# Fitting a nanobody to a CdiI C-terminal domain-containing protein

A surface that mixes charged side chains, hydrophobic residues and exposed backbone poses an awkward problem: a binder must displace water while compensating the polar groups it buries. The site here is such a surface, on a CdiI C-terminal domain-containing protein from Gammaproteobacteria.

Target sequence: MYKFNLTENGMGSIQIDDFKEFFESDLSYWSKEMYEAHWLKASEEVEAGNSVSFITSITEPDSSNFIRSWSCYSINGELIFQERILFLDDLESSFNLKEPHKNIESYESVSEDGDKISEWLTRA

Starting nanobody (VHH): EVQLVESGGGQVETGGSLRLSCQASGSLSGYKRFAWFRQRPGKEREFVATIKIVDNSPTYGSSVKGRFTISRDNAKSTVYLQMNSLKPEDTAVYYCYAKIGGRESWGQGTQVTVSS

In silico complex, binder last:
């Protein structure tokens, strides 16, 4: 079970079962309503079995090199969440503004140095 | 274990220069990317500069491009941020960031104060 919340001041939270983490959403580019609409659409894609990026902070992509996100990987009936700073020049294709949930890196459970990547699991 | 230690912060007058250092544990060749972020008073943490380790390619935020330079010294396992032509708007806590594969690490930050 997971849930995203955002206040009028841009203070957000993600909850994954008993785990809760806070974040700040930049409201200069996307409004609170745009974040919430994005999270609703991304959640619909998760229910359809797709892996998505839950973007928690974004500024103008032409003037910024990064976004903050919680990537959600749908694998074998589980949802695996990893918090990411996604640098736009790490994407395999250009940043997709029309479908922001598709801006996601490939799943990794272990970093290139062999250490496990922090992740949180819940059932789909 | 990833450890990042920032230094070089302080107070400087408008138009001045500072160089920030971020000393990383282990060889820099083991990292994917370093970056500098800053948090201005009452603002969200924002991107300043990044460098990819594989090809030494830098990218800058629009507000600092042309004034700041990110670089590294492999022998000292250190990444630098040279800050020139400083403005009061550059006053912030500056954070070093490192990425090893998918893992992210942050330093504790160093304060830069630019007086008018």
């Amino acid at each position: 079970m997971y849930k995203f919340n955002l206040t009028e001041n841009g203070m957000g939270s993600i909850q994954i079962d008993d785990f809760k983490e806070f974040f700040e959403s930049d409201l200069s580019y996307w409004s609170k309503e745009m974040y919430e609409a994005h999270w609703l659409k991304a959640s619909e894609e998760v229910e359809a079995g797709n892996s998505v990026s839950f973007i928690t902070s974004i500024t103008e992509p032409d003037s910024s090199n990064f976004i903050r996100s919680w990537s959600c990987y749908s694998i074998n009936g589980e949802l695996i969440f990893q918090e990411r700073i996604l640098f736009l020049d790490d994407l395999e294709s250009s940043f997709n503004l029309k479908e922001p949930h598709k801006n996601i890196e490939s799943y990794e459970s272990v970093s290139e140095d062999g250490d496990k990547i922090s992740e949180w699991l819940t059932r789909a | 274990e990833v450890q990042l230690v920032e230094s070089g912060g302080g107070q400087v007058e408008t138009g001045g220069s500072l160089r920030l250092s971020c000393q990383a544990s282990g060889s820099l060749s083991g990292y994917k990317r370093f970056a500098w972020f800053r948090q201005r008073p009452g603002k969200e943490r924002e991107f300043v500069a990044t460098i990819k380790i594989v090809d030494n390619s830098p990218t800058y935020g629009s507000s600092v491009k042309g004034r700041f330079t990110i670089s590294r010294d492999n022998a000292k396992s250190t990444v630098y941020l040279q800050m020139n032509s400083l403005k009061p708007e550059d006053t912030a806590v500056y954070y070093c960031y490192a990425k090893i594969g998918g893992r992210e690490s942050w330093g504790q930050g160093t304060q830069v104060t630019v007086s008018s």

All structures and mutation effects here are computed rather than measured. Numbering is sequential along each chain, not by an antibody scheme, and residues are the nanobody's unless marked as the target's. Each step mutates the template, meaning the best design so far. The starting design has no reliably predicted pose.

## 1. K52N/E104R

Versus the template, K52N/E104R is predicted to bind worse. CDR2 loses a positive charge, while a CDR3 acid becomes a base. Neither design docks convincingly, so contacts cannot explain the decline, and both mutations are dropped.

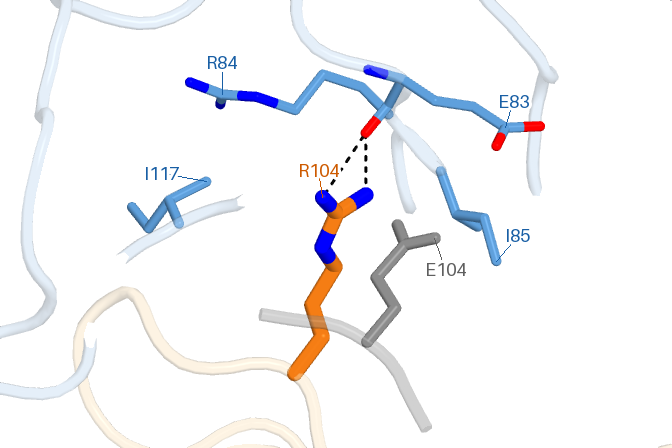
E104R near target E83, R84 and I85, with the old side chain gray, the new one orange and target residues blue. Each close-up shows one of several predicted models, with close polar atoms joined by dashes; some don't hold up in repeat predictions, and the text doesn't count them.

## 2. R33K/R103D

R33K/R103D seems to hurt predicted binding. Lysine keeps the charge at CDR1 position 33 but offers fewer hydrogen-bond donors, and aspartate reverses a CDR3 charge. The pose remains uncertain, and the template stays.

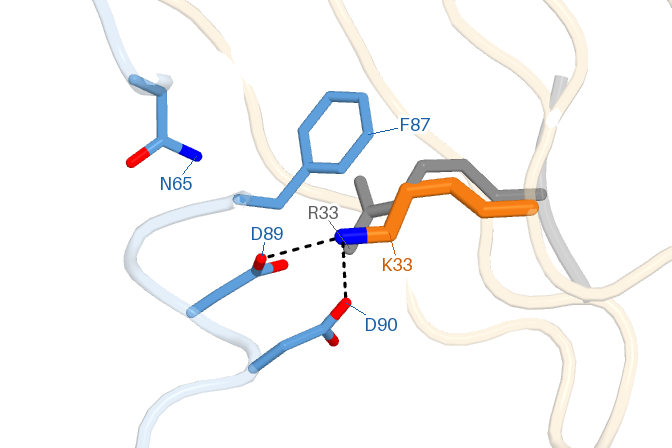
R33K beside target F87, D89 and D90.

## 3. R33K/G101Y

Predicted affinity for R33K/G101Y: a decline from the template. The same lysine now accompanies a bulky aromatic in place of a flexible CDR3 glycine. R33K is never tested alone, so its share of the loss is unknown. The pair is discarded.

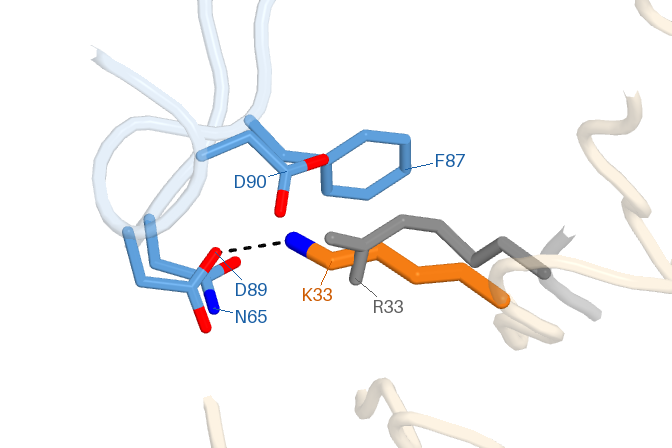
R33K with target N65, F87, D89 and D90.

## 4. Y97N/G102N

Against the template, Y97N/G102N binds worse in the model. CDR3 trades an aromatic ring and a glycine for small amides. No dependable pose emerges to show partners for them, and neither is kept.

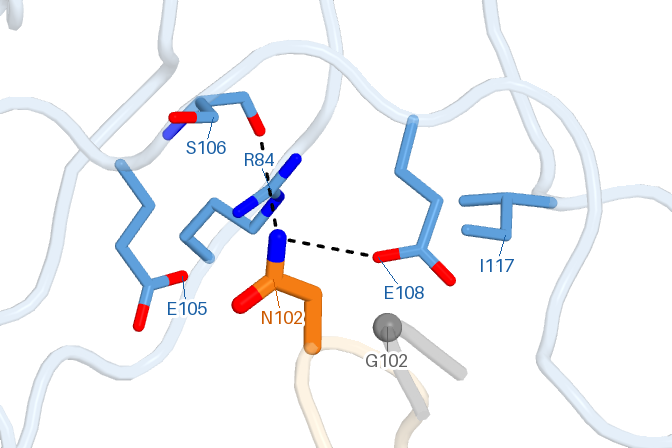
G102N near target R84, E105, S106 and E108.

## 5. Y97D/G102F

Y97D/G102F appears to weaken computed binding. Position 97 becomes acidic, and position 102 gains a large hydrophobic ring. With docking still unresolved, the cause is unclear and the template stands.

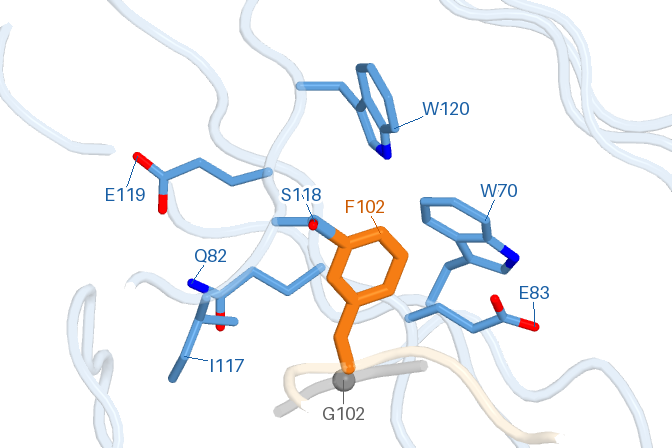
G102F near target W70, I117 and W120, with the old binder laid onto the new pose.

## 6. T50S/E104P

Expected affinity for T50S/E104P: below the template. Serine removes a methyl group from CDR2, while proline removes a charge and a backbone NH from CDR3. The nanobody still finds no clear placement, and both are rejected.

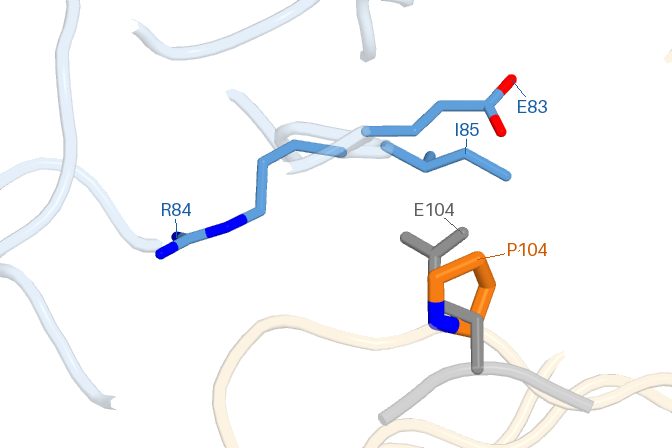
E104P beside target E83, R84 and I85.

## 7. K52R/Y97A

Compared with the template, K52R/Y97A is expected to bind worse. Position 52 stays positive, and position 97 shrinks to a methyl group. Every pair replacing Y97 has lost ground, hinting that the ring is useful, though no trustworthy pose shows how. The template holds.

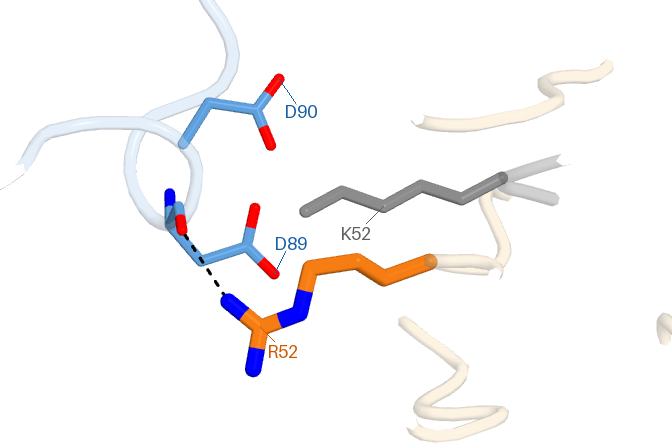
K52R near target D89 and D90.

## 8. K99F/G102T

K99F/G102T seems to impair modelled binding. CDR3 exchanges a positive charge for a hydrophobic ring and gains a small, branched, hydroxyl-bearing residue. There are no reliable contacts to interpret, and the starting design remains the template.

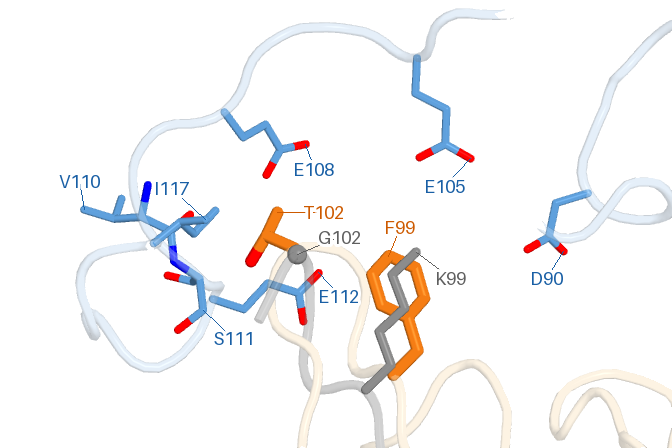
K99F/G102T among target D90, E105, E108 and V110.

## 9. G102T/E104Q

Predicted affinity for G102T/E104Q: a large improvement over the template. A well-defined pose appears. T102 makes a backbone hydrogen bond with target R84, rests against target E105 and hydrogen-bonds to the backbone of target S106. Q104 lies along target R84 and hydrogen-bonds to the backbone of target E83 and I85.

Glutamine's amide can both donate and accept hydrogen bonds, which suits an exposed strand. Glutamate only accepts and may be repelled by nearby acids. Since G102T also appears in the unsuccessful step 8, its partner seems to matter, but neither mutation is isolated. Both enter the template.

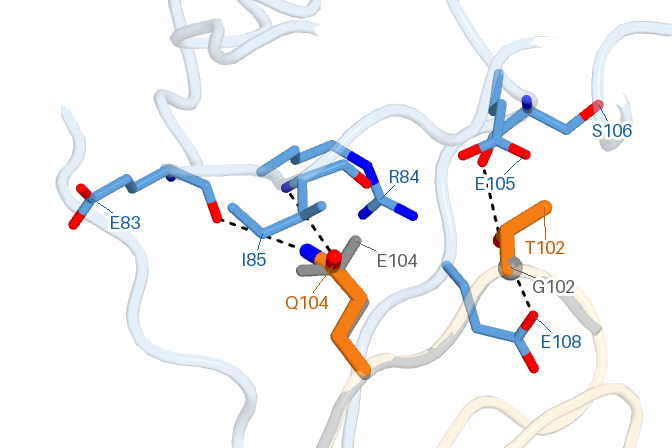
G102T/E104Q against target E83, R84, I85, E105 and S106, with the old binder laid onto the new pose.

## 10. K52R/T102V

Versus the template, K52R/T102V is predicted to bind far worse. R52 preserves lysine's salt bridge to target D89 and adds packing there. V102 touches target E105 and E108 but loses the hydrogen bonds to target R84 and S106. Elsewhere, Y97 leaves target I85, and K99 moves away from like-charged target R84.

Valine has threonine's shape without its hydroxyl, making that group a plausible cause, although arginine may contribute. Neither is retained.

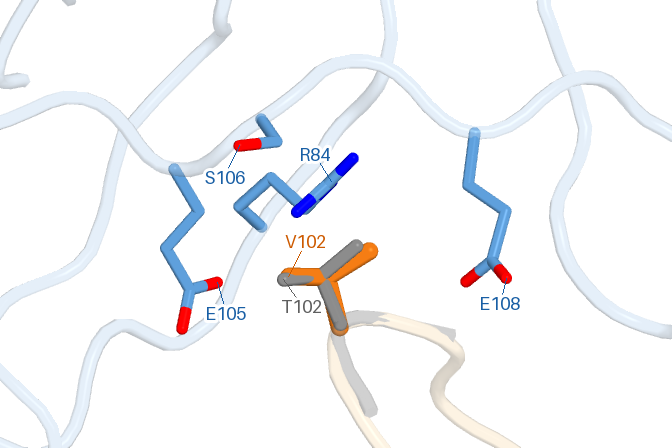
T102V beside target R84, E105, S106 and E108.

## 11. R33T/I100G

R33T/I100G seems to hurt predicted binding badly, and the defined pose disappears. In the template, R33 lies against target F87 and forms salt bridges with target D89 and D90, whereas I100 only grazes target E108. Threonine lacks the charge and reach for those bridges, and glycine may loosen CDR3. The template is unchanged.

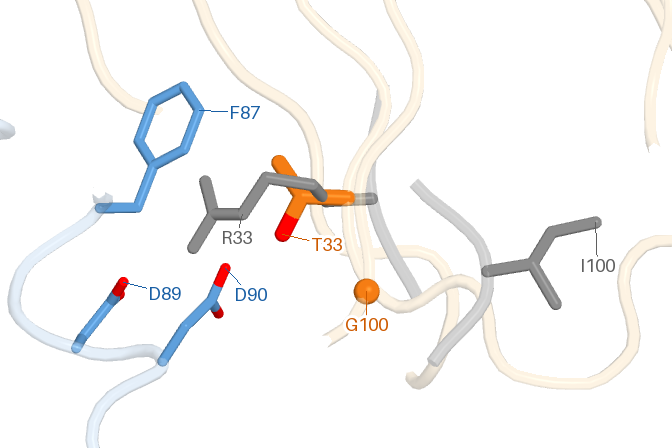
R33T/I100G laid onto the earlier pose, near target F87, D89 and D90.

## 12. T102W/Q104H

Computed affinity for T102W/Q104H: a steep decline from the template. Both side chains that bonded to the target's backbone in step 9 are replaced, and docking becomes uncertain. Tryptophan may be too bulky, and histidine's ring probably cannot reproduce glutamine's geometry. Both are dropped.

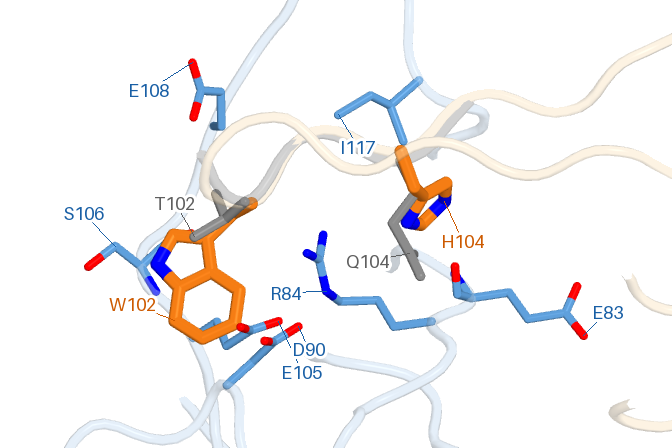
T102W/Q104H laid onto the earlier pose, near target E83, R84, E105 and S106.

## 13. K32N/T102Q

Relative to the template, K32N/T102Q binds far worse in the model. N32 gives up lysine's contact with target D90. Q102 makes backbone hydrogen bonds with target R84 and E108 and touches target E105 and E108, but misses the bond to target S106. Y97 again leaves target I85. A longer polar side chain may be a poor substitute for threonine, though the CDR1 loss could also matter. The template stays.

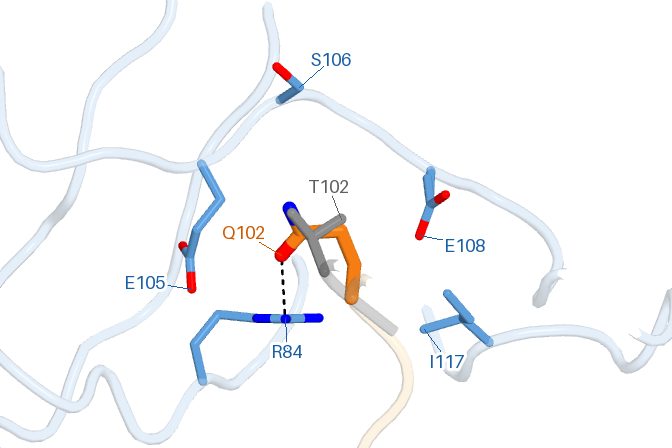
T102Q among target R84, E105, S106 and E108.

## 14. T59V/G101R

T59V/G101R seems to help predicted binding. Where glycine has no lasting contact, R101 lies against target E108 and forms a salt bridge with it. Neighbouring R103 gains a backbone hydrogen bond with target E108 and a salt bridge to target D113. Position 59 in CDR2 only brushes target N65 before and after.

Positive charge facing this acidic loop is the likelier explanation, but the mutations are not separated. Both join the template.

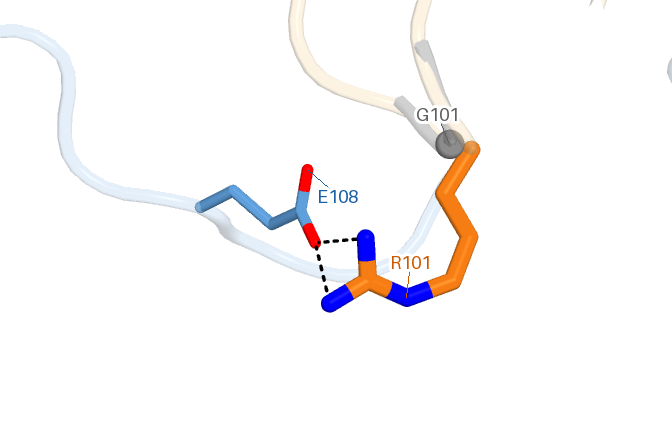
G101R beside target E108.

## 15. G30N/K52R

Expected affinity for G30N/K52R: no real departure from the template, which is retained. Position 30 makes no stable target contact either way, and R52 again keeps the salt bridge to target D89 while adding packing. Either base appears acceptable here, which points further toward T102V as the problem in step 10.

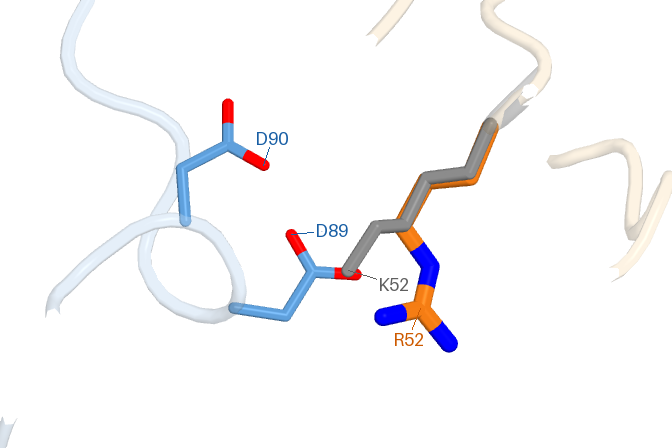
K52R beside target D89 and D90.

## 16. K52S/Q104L

Versus the template, K52S/Q104L is predicted to bind far worse, and no credible pose remains. Serine cannot form the salt bridge to target D89, and leucine's side chain cannot hydrogen-bond to the backbone of target E83 and I85. Either loss could be responsible, and both mutations are discarded.

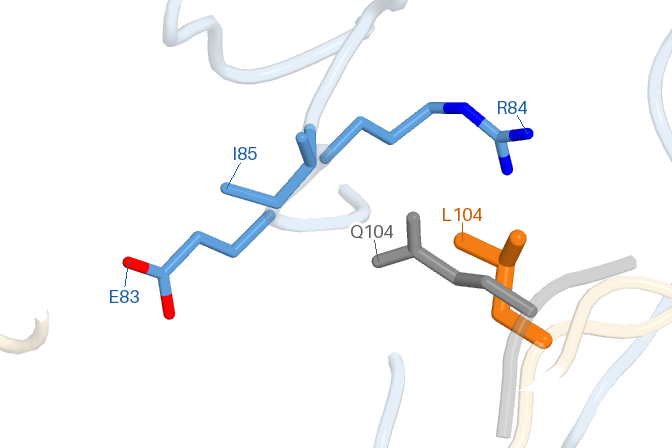
Q104L laid onto the earlier pose, near target E83, R84 and I85.

## 17. S29D/P58I

S29D/P58I appears to strengthen modelled binding. Neither position 29 in CDR1 nor position 58 in CDR2 touches the target consistently, before or after, and R103 loses its salt bridge to target D113. The contacts do not explain the gain, though altered loop conformation is one possibility. Both mutations are carried forward.

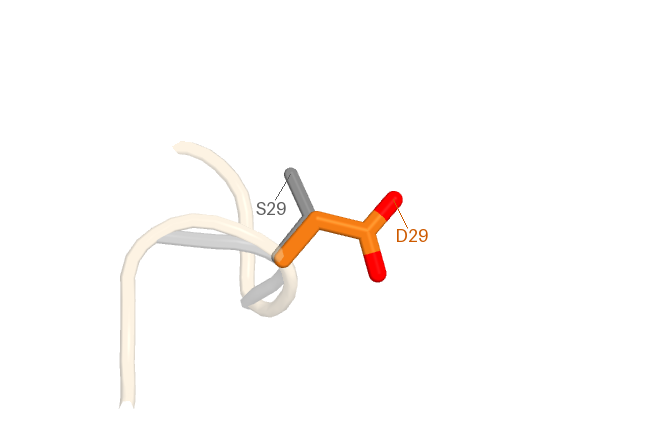
S29D, with no target residue close enough to draw.

## 18. R101H/Q104D

Predicted affinity for R101H/Q104D: a large decline from the template. The pose shifts. H101 exchanges the salt bridge with target E108 for packing along target S111 to D113 and hydrogen bonds to target E112 and D113. D104 touches target I85 but lacks glutamine's bonds to the strand.

A35 meets target F87, F37 moves from target I85 to target F66, and K32 leaves target D90. E44 leaves target F23 and approaches like-charged target D26. The new contacts apparently cannot replace the lost anchors, and the template holds.

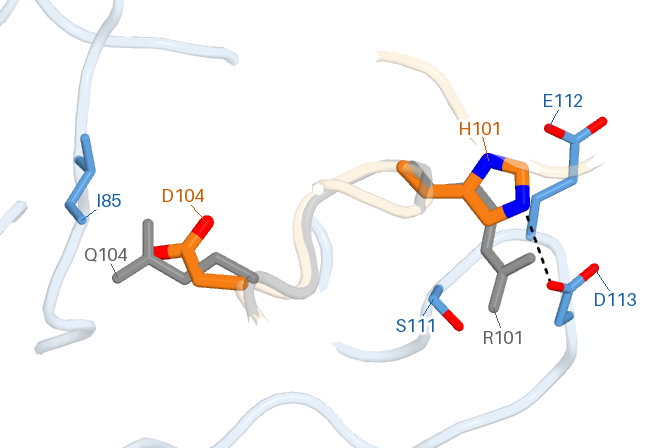
R101H/Q104D near target I85, S111, E112 and D113, with the old binder laid onto the new pose.

## 19. K32P/I100T

K32P/I100T seems to damage predicted binding severely, leaving no reliable pose. Proline removes the lysine that rests on target D90 and may distort the backbone beside R33. Threonine adds polarity where I100 only skims target E108. Their effects cannot be separated, and neither is kept.

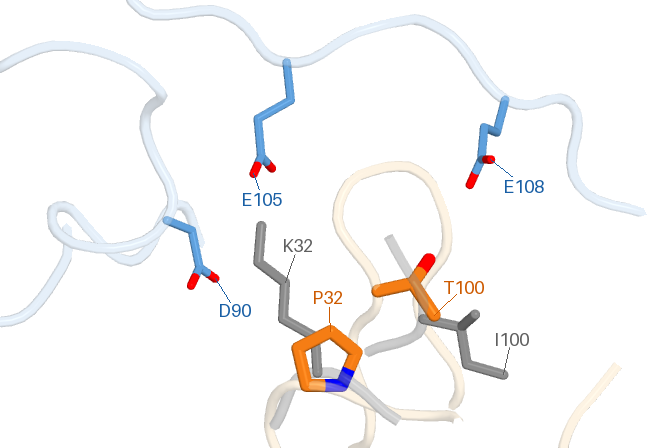
K32P/I100T laid onto the earlier pose, near target D90, E105 and E108.

## What the predictions favor

The best design comes from step 17. It carries S29D/P58I/T59V/G101R/G102T/E104Q and is predicted to bind far better than the start, with a confidently modelled interface.

Final sequence: EVQLVESGGGQVETGGSLRLSCQASGSLDGYKRFAWFRQRPGKEREFVATIKIVDNSIVYGSSVKGRFTISRDNAKSTVYLQMNSLKPEDTAVYYCYAKIRTRQSWGQGTQVTVSS

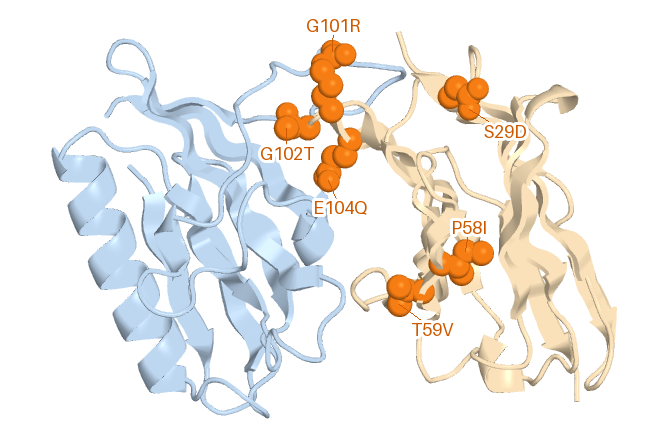
The final complex, with the target pale blue, the binder pale orange and side chains that differ from the start as orange spheres.

The predictions favor a CDR3 that hydrogen-bonds to the target's backbone: a small hydroxyl-bearing threonine at 102 for target S106, and a neutral glutamine amide at 104 for target E83 and I85.

Around these, they favor long, positive side chains facing acids. R33 pairs with target D89 and D90, lysine or arginine at 52 with target D89, K99 with target D90 and E105, and R101 with target E108. Framework E44 supplies the opposite charge for target R68. Aromatic F37, F47, Y97 and W106 cover the hydrophobic patch of target F66, I85 and F87, although only Y97 among them is ever mutated.

Because all mutations come in pairs, single-position rules remain inferences. The predictions argue against longer or nonpolar residues at 102, replacing the amide at 104, removing the ring at 97, and stripping positive charge from 32, 33, 52, 99 or 101. I100 also seems best left alone despite its slight contact.